Researcher: The target is an N-acetyltransferase from Enterobacteriaceae, with the sequence: MTDKEILEWIHNTSPTIEEQLRRWLDEIMENGHQSSEYAHGIELYDGIQLALLRPYTNKYNGFCLSICTVRLPAEIQGKGWFKSFLKLCCEINPWRDVILEDVGNEHLLSFCKRNNFQVLDPFYKTTYVVDKQAVMNLVTKPLGRYTDYLTLNKSV

The starting minibinder is: GASELIDRLAAFASSLGPSDSSRSRLILLLLLSQLRRQFGEARRSGDPDAARRYYDRVMEKFSGMSPKEILEYFLARYDAGASPAELAAAVE

Computed backbone of the complex, before any changes:
């Protein structure tokens, strides 16, 4: 058995981040916020957990898609994954806004400021509202699988 | 989150460095993917206890084993010729 066979099995049997995200949103929209078992959030995974998302209501009308946590393994860091993920979220979000919770990391805070994301309101000073237009203008690749970022033995 | 086993295996996978083999990473990702898929299907089954029963079944198989011992078990089966599907079946 080869590393390629393991990789192919994972790819054929495990959902992508996009597939997980779309299924979760479809289930909430179909079953309603109060009746969905996923109304409290979802862990998006690619073997390991990469992101934690939840529907969020604020004093506005309706819901927001909240990105609570993103934890990337070293192999993915600095390779544009977060931008691609954020763009995907903005593209498929069925609600009013995409928001980023608990923005305290210097790099993430700089990203928010550079793209003119606004603080949600005085009670959520570490929560930023994503500027969809700014995000849709970012140069990104399609969101890849974790295994795409691994250094594997390949034919020379 | 998910079961304690999944959390321990994920932490172990995250602790691997450049000196660890790519095969070890792939086997851990196969196991984690299978565990998370099965656990997720159990949670979506409509039976509130299904995820607990799945966790108990898996823990019965791997009781007392560290993540490293679990990886070594699956590496040995891989070296003996087990397919990816046969490895995944051990955590069904």
């Amino acid at each position: 058995m080869t590393d390629k066979e393991i990789l192919e099995w994972i790819h054929n049997t495990s959902p992508t981040i996009e597939e997980q995200l779309r299924r979760w949103l479809d289930e909430i929209m179909e079953n309603g916020h109060q009746s969905s078992e996923y109304a409290h959030g979802i862990e998006l995974y690619d073997g390991i957990q990469l992101a934690l998302l939840r529907p969020y209501t604020n004093k506005y009308n309706g819901f927001c898609l909240s990105i609570c946590t993103v934890r990337l393994p070293a192999e993915i860091q600095g390779k544009g994954w977060f931008k691609s993920f954020l763009k995907l979220c903005c593209e498929i979000n069925p609600w009013r806004d995409v928001i980023l919770e608990d923005v305290g990391n210097e790099h993430l805070l700089s990203f928010c400021k550079r793209n003119n994301f606004q603080v949600l309101d005085p009670f959520y000073k570490t929560t930023y509202v994503v500027d969809k237009q700014a995000v849709m203008n970012l140069v990104t690749k399609p969101l890849g699988r974790y295994t795409d970022y691994l250094t594997l033995n390949k034919s020379v | 989150g998910a079961s304690e086993l999944i959390d321990r295996l994920a932490a172990f996978a995250s602790s691997l460095g450049p000196s660890d083999s790519s095969r070890s990473r792939l086997i851990l990702l196969l196991l984690l993917s299978q565990l998370r898929r099965q656990f997720g299907e159990a949670r979506r089954s409509g039976d509130p206890d299904a995820a607990r029963r799945y966790y108990d079944r898996v823990m019965e198989k791997f009781s007392g084993m560290s993540p490293k011992e679990i990886l070594e078990y699956f590496l040995a089966r891989y070296d003996a010729g087990a397919s990816p599907a046969e490895l995944a079946a051990a955590v069904e």

Modeller: Every structure and outcome here is computed, not measured, with each effect judged by comparing predicted interfaces.

Researcher: The first trial is A85->D, in binder helix 5, where the alanine only grazes target W9. What happens?

Modeller: The substitution is predicted to be beneficial, and this variant becomes the current lead. The aspartate hydrogen-bonds to W9, probably because its carboxylate suits the indole NH.

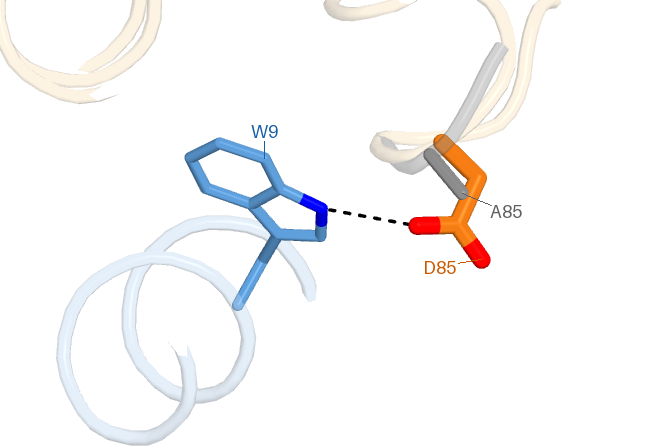
A85->D beside target W9, with the old side chain in gray, the new one in orange and the target in blue. The close-ups each come from a single predicted structure, whose polar contacts are dashed; only those that persist from model to model count as bonds in the text.

Researcher: What about S14->R, in helix 1? That serine brushes target I48.

Modeller: It is neutral in silico and is not kept. The arginine rests against I48 but lies near target R71, so charge repulsion may offset the added packing.

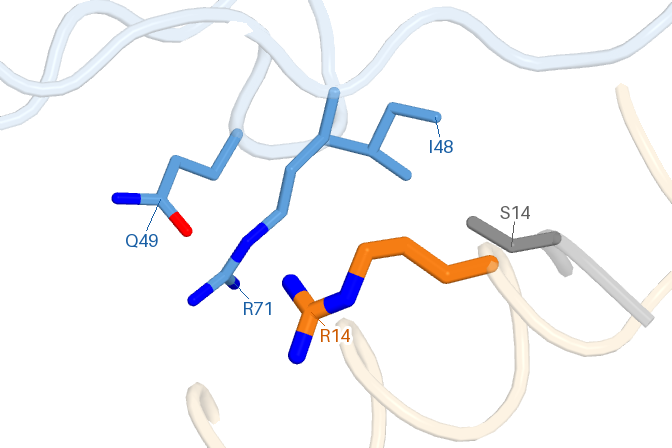
S14->R with target I48, Q49 and R71.

Researcher: Binder L32, in helix 2, lies against target G47. How does L32->Q fare?

Modeller: It underperforms the current lead by a wide margin in silico. Glutamine only skims target G47 and I48. Binder R25 loses target L150 and binder R36 loses its hydrogen bond to the G47 backbone, though binder S22 gains one to target D3. This patch seems to prefer a nonpolar partner.

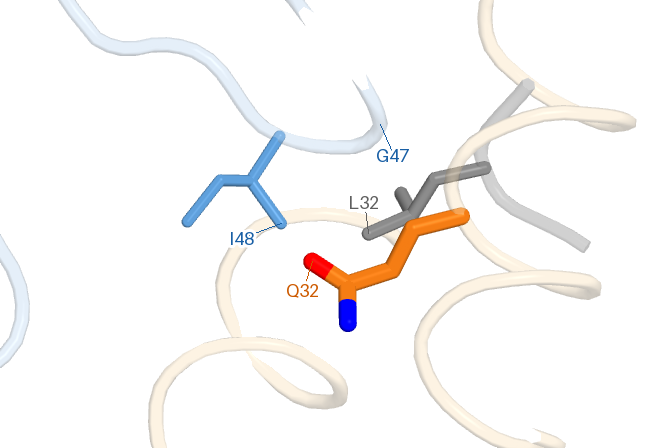
L32->Q with target G47 and I48.

Researcher: And D20->T, in a binder loop with no lasting target contact?

Modeller: The prediction is essentially unchanged, so the current lead stays. Threonine finds no stable partner either, and binder R25 loses target L150 at no evident cost.

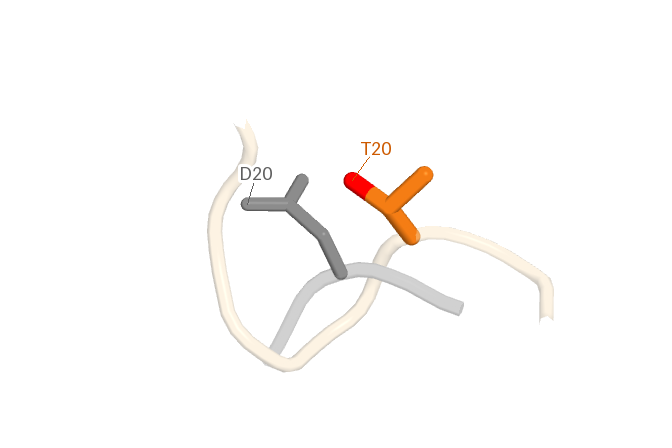
D20->T, with no target residue close enough to draw.

Researcher: Next come L29->R and P84->L together. L29, in helix 2, touches target G47 and Y146, while P84, in helix 5, meets target E5, I6 and W9.

Modeller: The pair is predicted to be strongly deleterious, leaving no reliable placement for the binder. A charge in a nonpolar contact could be responsible, as could losing proline's compact ring, but the two cannot be separated here.

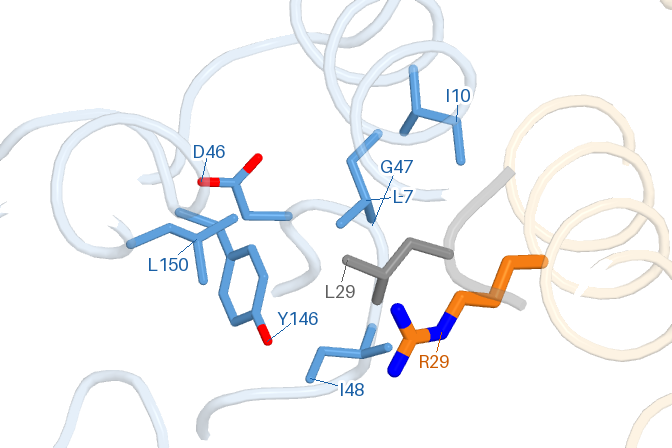
L29->R with nearby target residues, including G47, I48 and Y146.

Researcher: What if S14->R is combined with L32->M? The serine lightly touches target I48, and the leucine sits on target G47.

Modeller: Together they come out neutral in silico, and neither is kept. R14 contacts target R71 despite their like charges, and M32 covers G47 and I48, consistent with a nonpolar preference there. Binder R36 again loses its bond to the G47 backbone, so that loss alone probably does not explain the glutamine result.

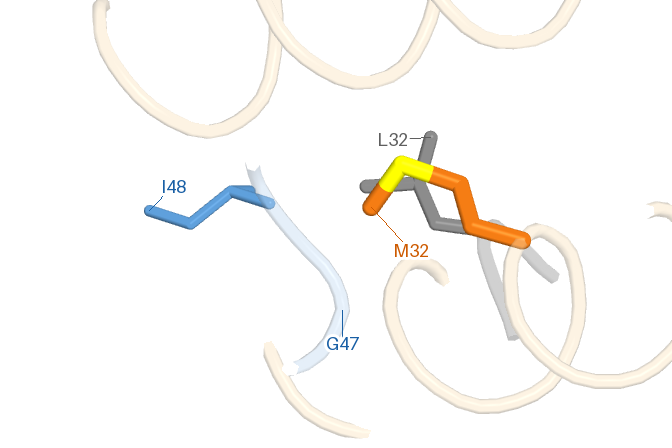
L32->M with target G47 and I48.

Researcher: Binder L26, in helix 2, sits among target D3, I6 and L152. What does L26->W do?

Modeller: It underperforms severely in silico, and the binder's position becomes uncertain. The indole may be too bulky for the space that leucine fills.

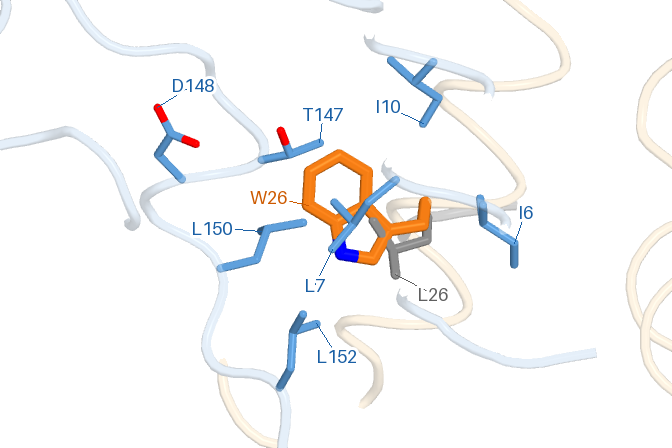
L26->W overlaid on the earlier design's pose, with target residues including I6, L7 and L152.

Researcher: How about E92->D, at the binder's C-terminus, which has no persistent contact with the target?

Modeller: That is predicted to be neutral and is not carried forward. Aspartate keeps the charge and also has no regular partner, so the interface presumably sees little difference.

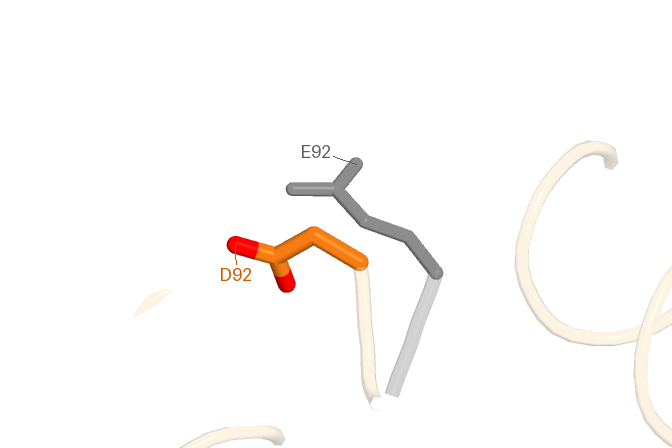
E92->D, with no target residue within drawing range.

Researcher: Binder A88, in helix 5, rests on target W9. What follows from A88->N?

Modeller: A strongly deleterious effect is predicted, with no dependable model of the complex. A methyl group probably fits against the ring in a way that a larger, polar amide cannot.

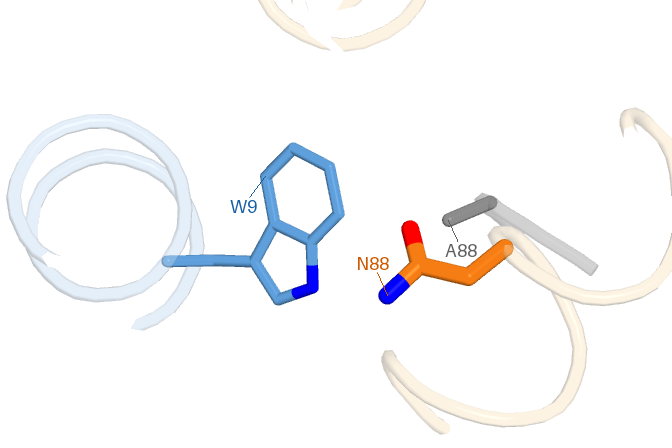
A88->N superimposed on the earlier design's pose, beside target W9.

Researcher: Now take R36->L with D85->I. R36, in helix 2, contacts target Y45 and hydrogen-bonds to the backbone of target G47, while D85 hydrogen-bonds to target W9.

Modeller: This variant greatly underperforms in silico and cannot be placed with confidence. Neither new side chain can form hydrogen bonds, which is a plausible cause, though either substitution could dominate.

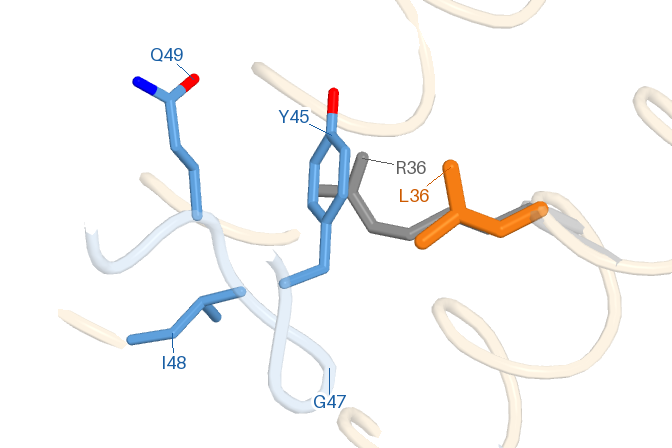
R36->L overlaid on the earlier design's pose, with target Y45, G47, I48 and Q49.

Researcher: What does L26->A do to the binder leucine that meets target D3, I6 and L152?

Modeller: It is predicted to be highly deleterious. Alanine still touches D3 and I6 but no longer reaches L152. Binder S22 also loses L152, binder R25 loses target L150, and binder R23 loses its salt bridge to D3. Taken with the tryptophan result, this suggests a site that needs filling without crowding.

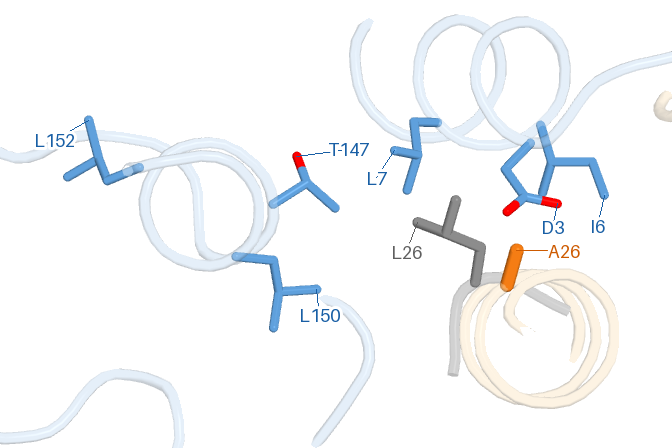
L26->A with target residues including D3, I6 and L152.

Researcher: Consider R37->I with R44->P, both in helix 2. R37 skims target W9 and T13, and R44 lies against the like-charged target R23.

Modeller: In silico the pair underperforms badly, and no trustworthy arrangement emerges. Proline may disrupt the helix, outweighing any relief from repulsion, but the isoleucine's share is unknown.

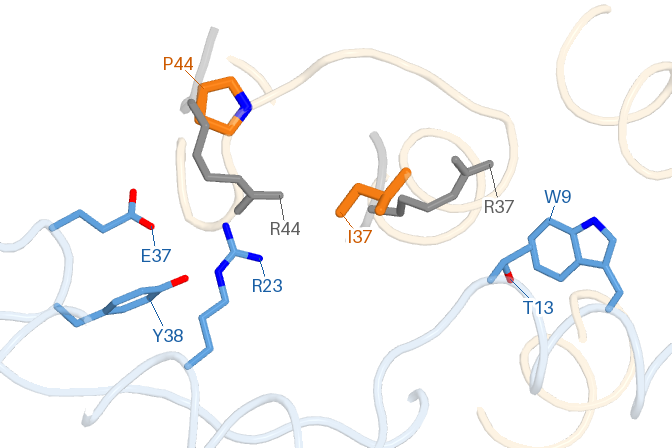
R37->I and R44->P laid over the earlier design's pose, with target residues including W9, T13 and R23.

Researcher: And L29->F with L87->V? L29 contacts target G47 and Y146, whereas L87, in helix 5, has no consistent target partner.

Modeller: The combination is predicted to be deleterious, so the current lead still carries only A85->D. F29 keeps both contacts and adds target I48, and V87 reaches target M1, but binder L30 loses target I10. The ring may nudge helix 2 out of place, although neither substitution is isolated.

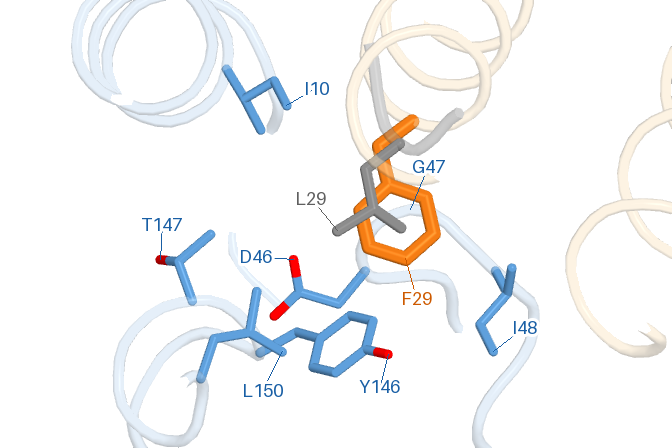
L29->F with target residues including I10, G47, I48 and Y146.

Researcher: Binder Y78, in helix 4, leans on target I6. How does Y78->I compare?

Modeller: It underperforms heavily in silico, leaving the binding geometry unresolved. A shorter, branched side chain probably cannot match the ring's reach toward the target's N-terminal helix.

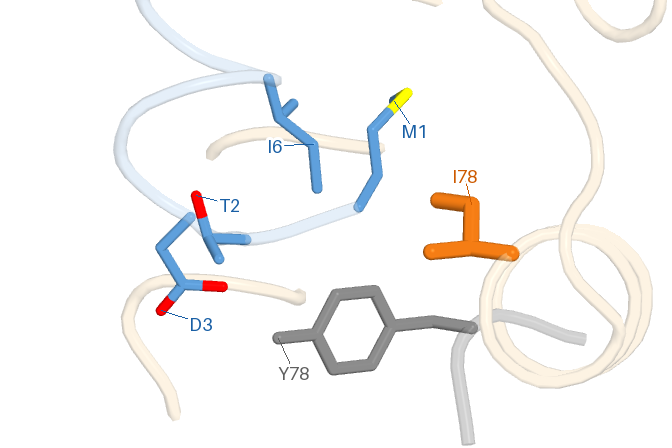
Y78->I with target M1, T2, D3 and I6.

Researcher: What about L26->Y, at the leucine facing target D3, I6 and L152?

Modeller: Tyrosine is predicted to be very deleterious, with no convincing fit to the target. Two aromatics and alanine all fall far behind, which points to a need for leucine's intermediate size and shape.

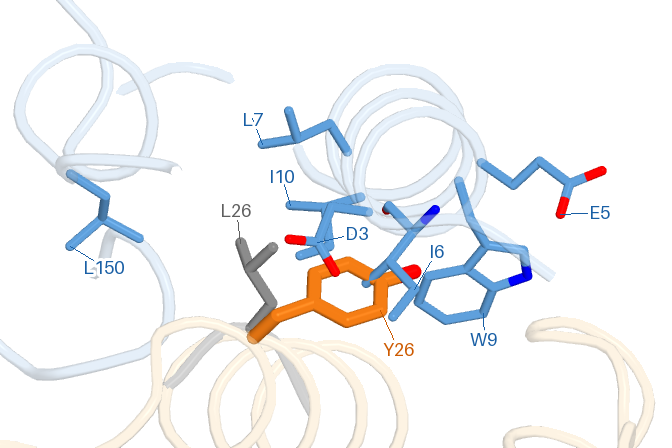
L26->Y superimposed on the earlier design's pose, with target residues including D3, I6 and L7.

Researcher: The next trial pairs A13->L with S14->R in helix 1. Both original residues make only glancing contact with target I48.

Modeller: This variant outperforms in silico and becomes the current lead. L13 settles against target Y146. R14 lies along target I48 and R71 and hydrogen-bonds to the backbones of target Q49 and R71, despite the like charge, while binder L29 loses target G47. Since S14->R alone is neutral, leucine may supply the gain itself or help position the arginine; A13->L is not tried alone.

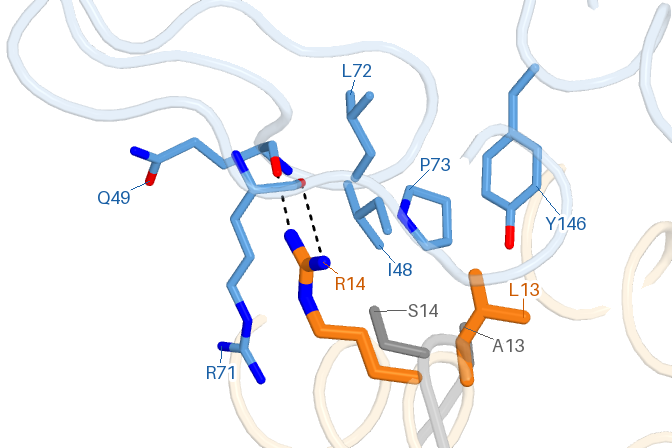
A13->L and S14->R with target residues including I48, Q49, R71 and Y146.

Researcher: Binder R23, in helix 2, forms a salt bridge with target D3. What happens with R23->K?

Modeller: Although it preserves the charge, it is predicted to be strongly deleterious. Lysine hardly reaches D3. Farther away, binder A10 loses target I48, and binder R14 loses its bond to target Q49 and its proximity to target R71. Arginine's longer reach and forked tip may help hold the whole binder in register.

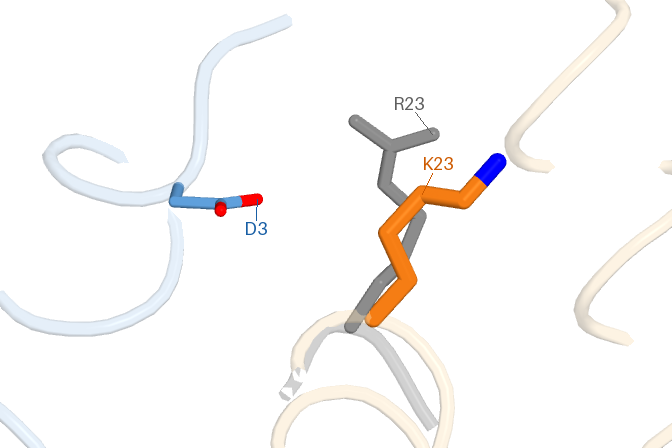
Binder R23->K beside target D3, with the old binder overlaid on the new pose.

Researcher: And A88->E, at the alanine resting on target W9?

Modeller: It underperforms the current lead by a large margin in silico. Glutamate both touches W9 and hydrogen-bonds to it, but binder D85 loses its own bond there. The two carboxylates may compete for a single indole NH and repel each other. As with asparagine, a larger polar residue seems a poor replacement for alanine.

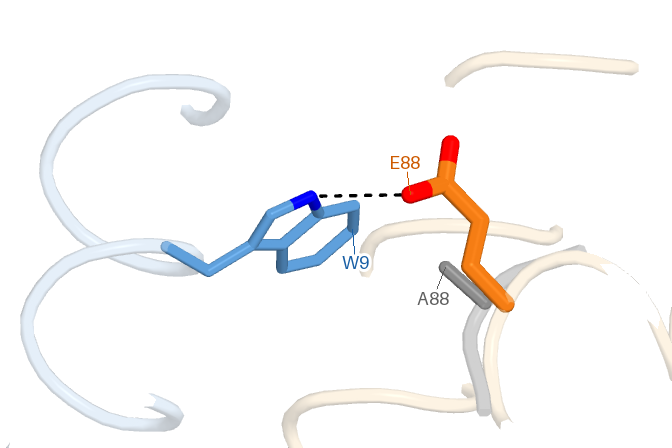
A88->E beside target W9.

Researcher: Which design is best overall?

Modeller: The one carrying A13->L, S14->R and A85->D, which far outperforms the starting design in silico and has a confidently predicted interface. Its sequence is: GASELIDRLAAFLRSLGPSDSSRSRLILLLLLSQLRRQFGEARRSGDPDAARRYYDRVMEKFSGMSPKEILEYFLARYDAGASPDELAAAVE

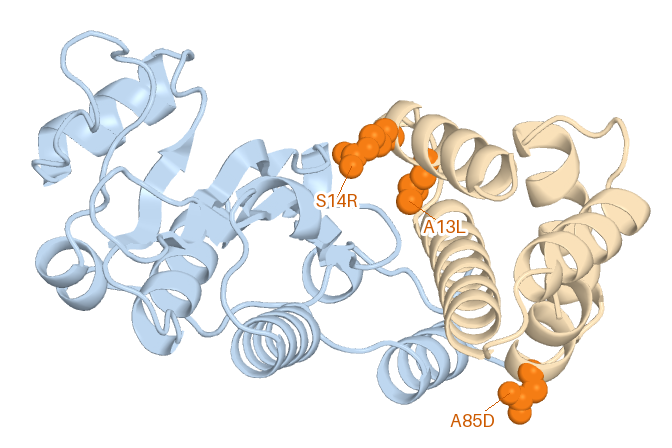
The whole final complex, with the target in pale blue, the binder in pale orange and the side chains changed from the start as orange spheres.

Researcher: What does this target want from a binder?

Modeller: The predictions favor a central helix with medium-sized nonpolar side chains. Binder L26 fits among target D3, L7, L150 and L152, and binder L30 covers target I6, W9 and I10. Binder L29 meets target Y146, and binder L32, where methionine also appears tolerated, meets target G47. Around that core, they favor arginine at binder position 23 for the salt bridge to target D3. Binder R25 pairs with target E75 and binder R36 hydrogen-bonds to target Y45, though neither is varied alone.

On one flank, target W9 is best served by compact binder residues, P84 and A88, plus one hydrogen-bond acceptor, D85. Nearby, binder Y78 lays its ring against target M1 and I6 and hydrogen-bonds to target D3. On the other flank, the predictions favor binder L13 and R14 together, reaching target Y146 and the backbone of target Q49 and R71.

In the binder, they disfavor aromatics or alanine at 26, glutamine at 32, lysine at 23, isoleucine at 78 and larger polar residues at 88. The paired substitutions at 29 and 84, 29 and 87, 36 and 85, and 37 and 44 are also disfavored, without showing which member is responsible. The substitutions at loop positions 20 and 92, which lack lasting target contacts, offer no predicted gain.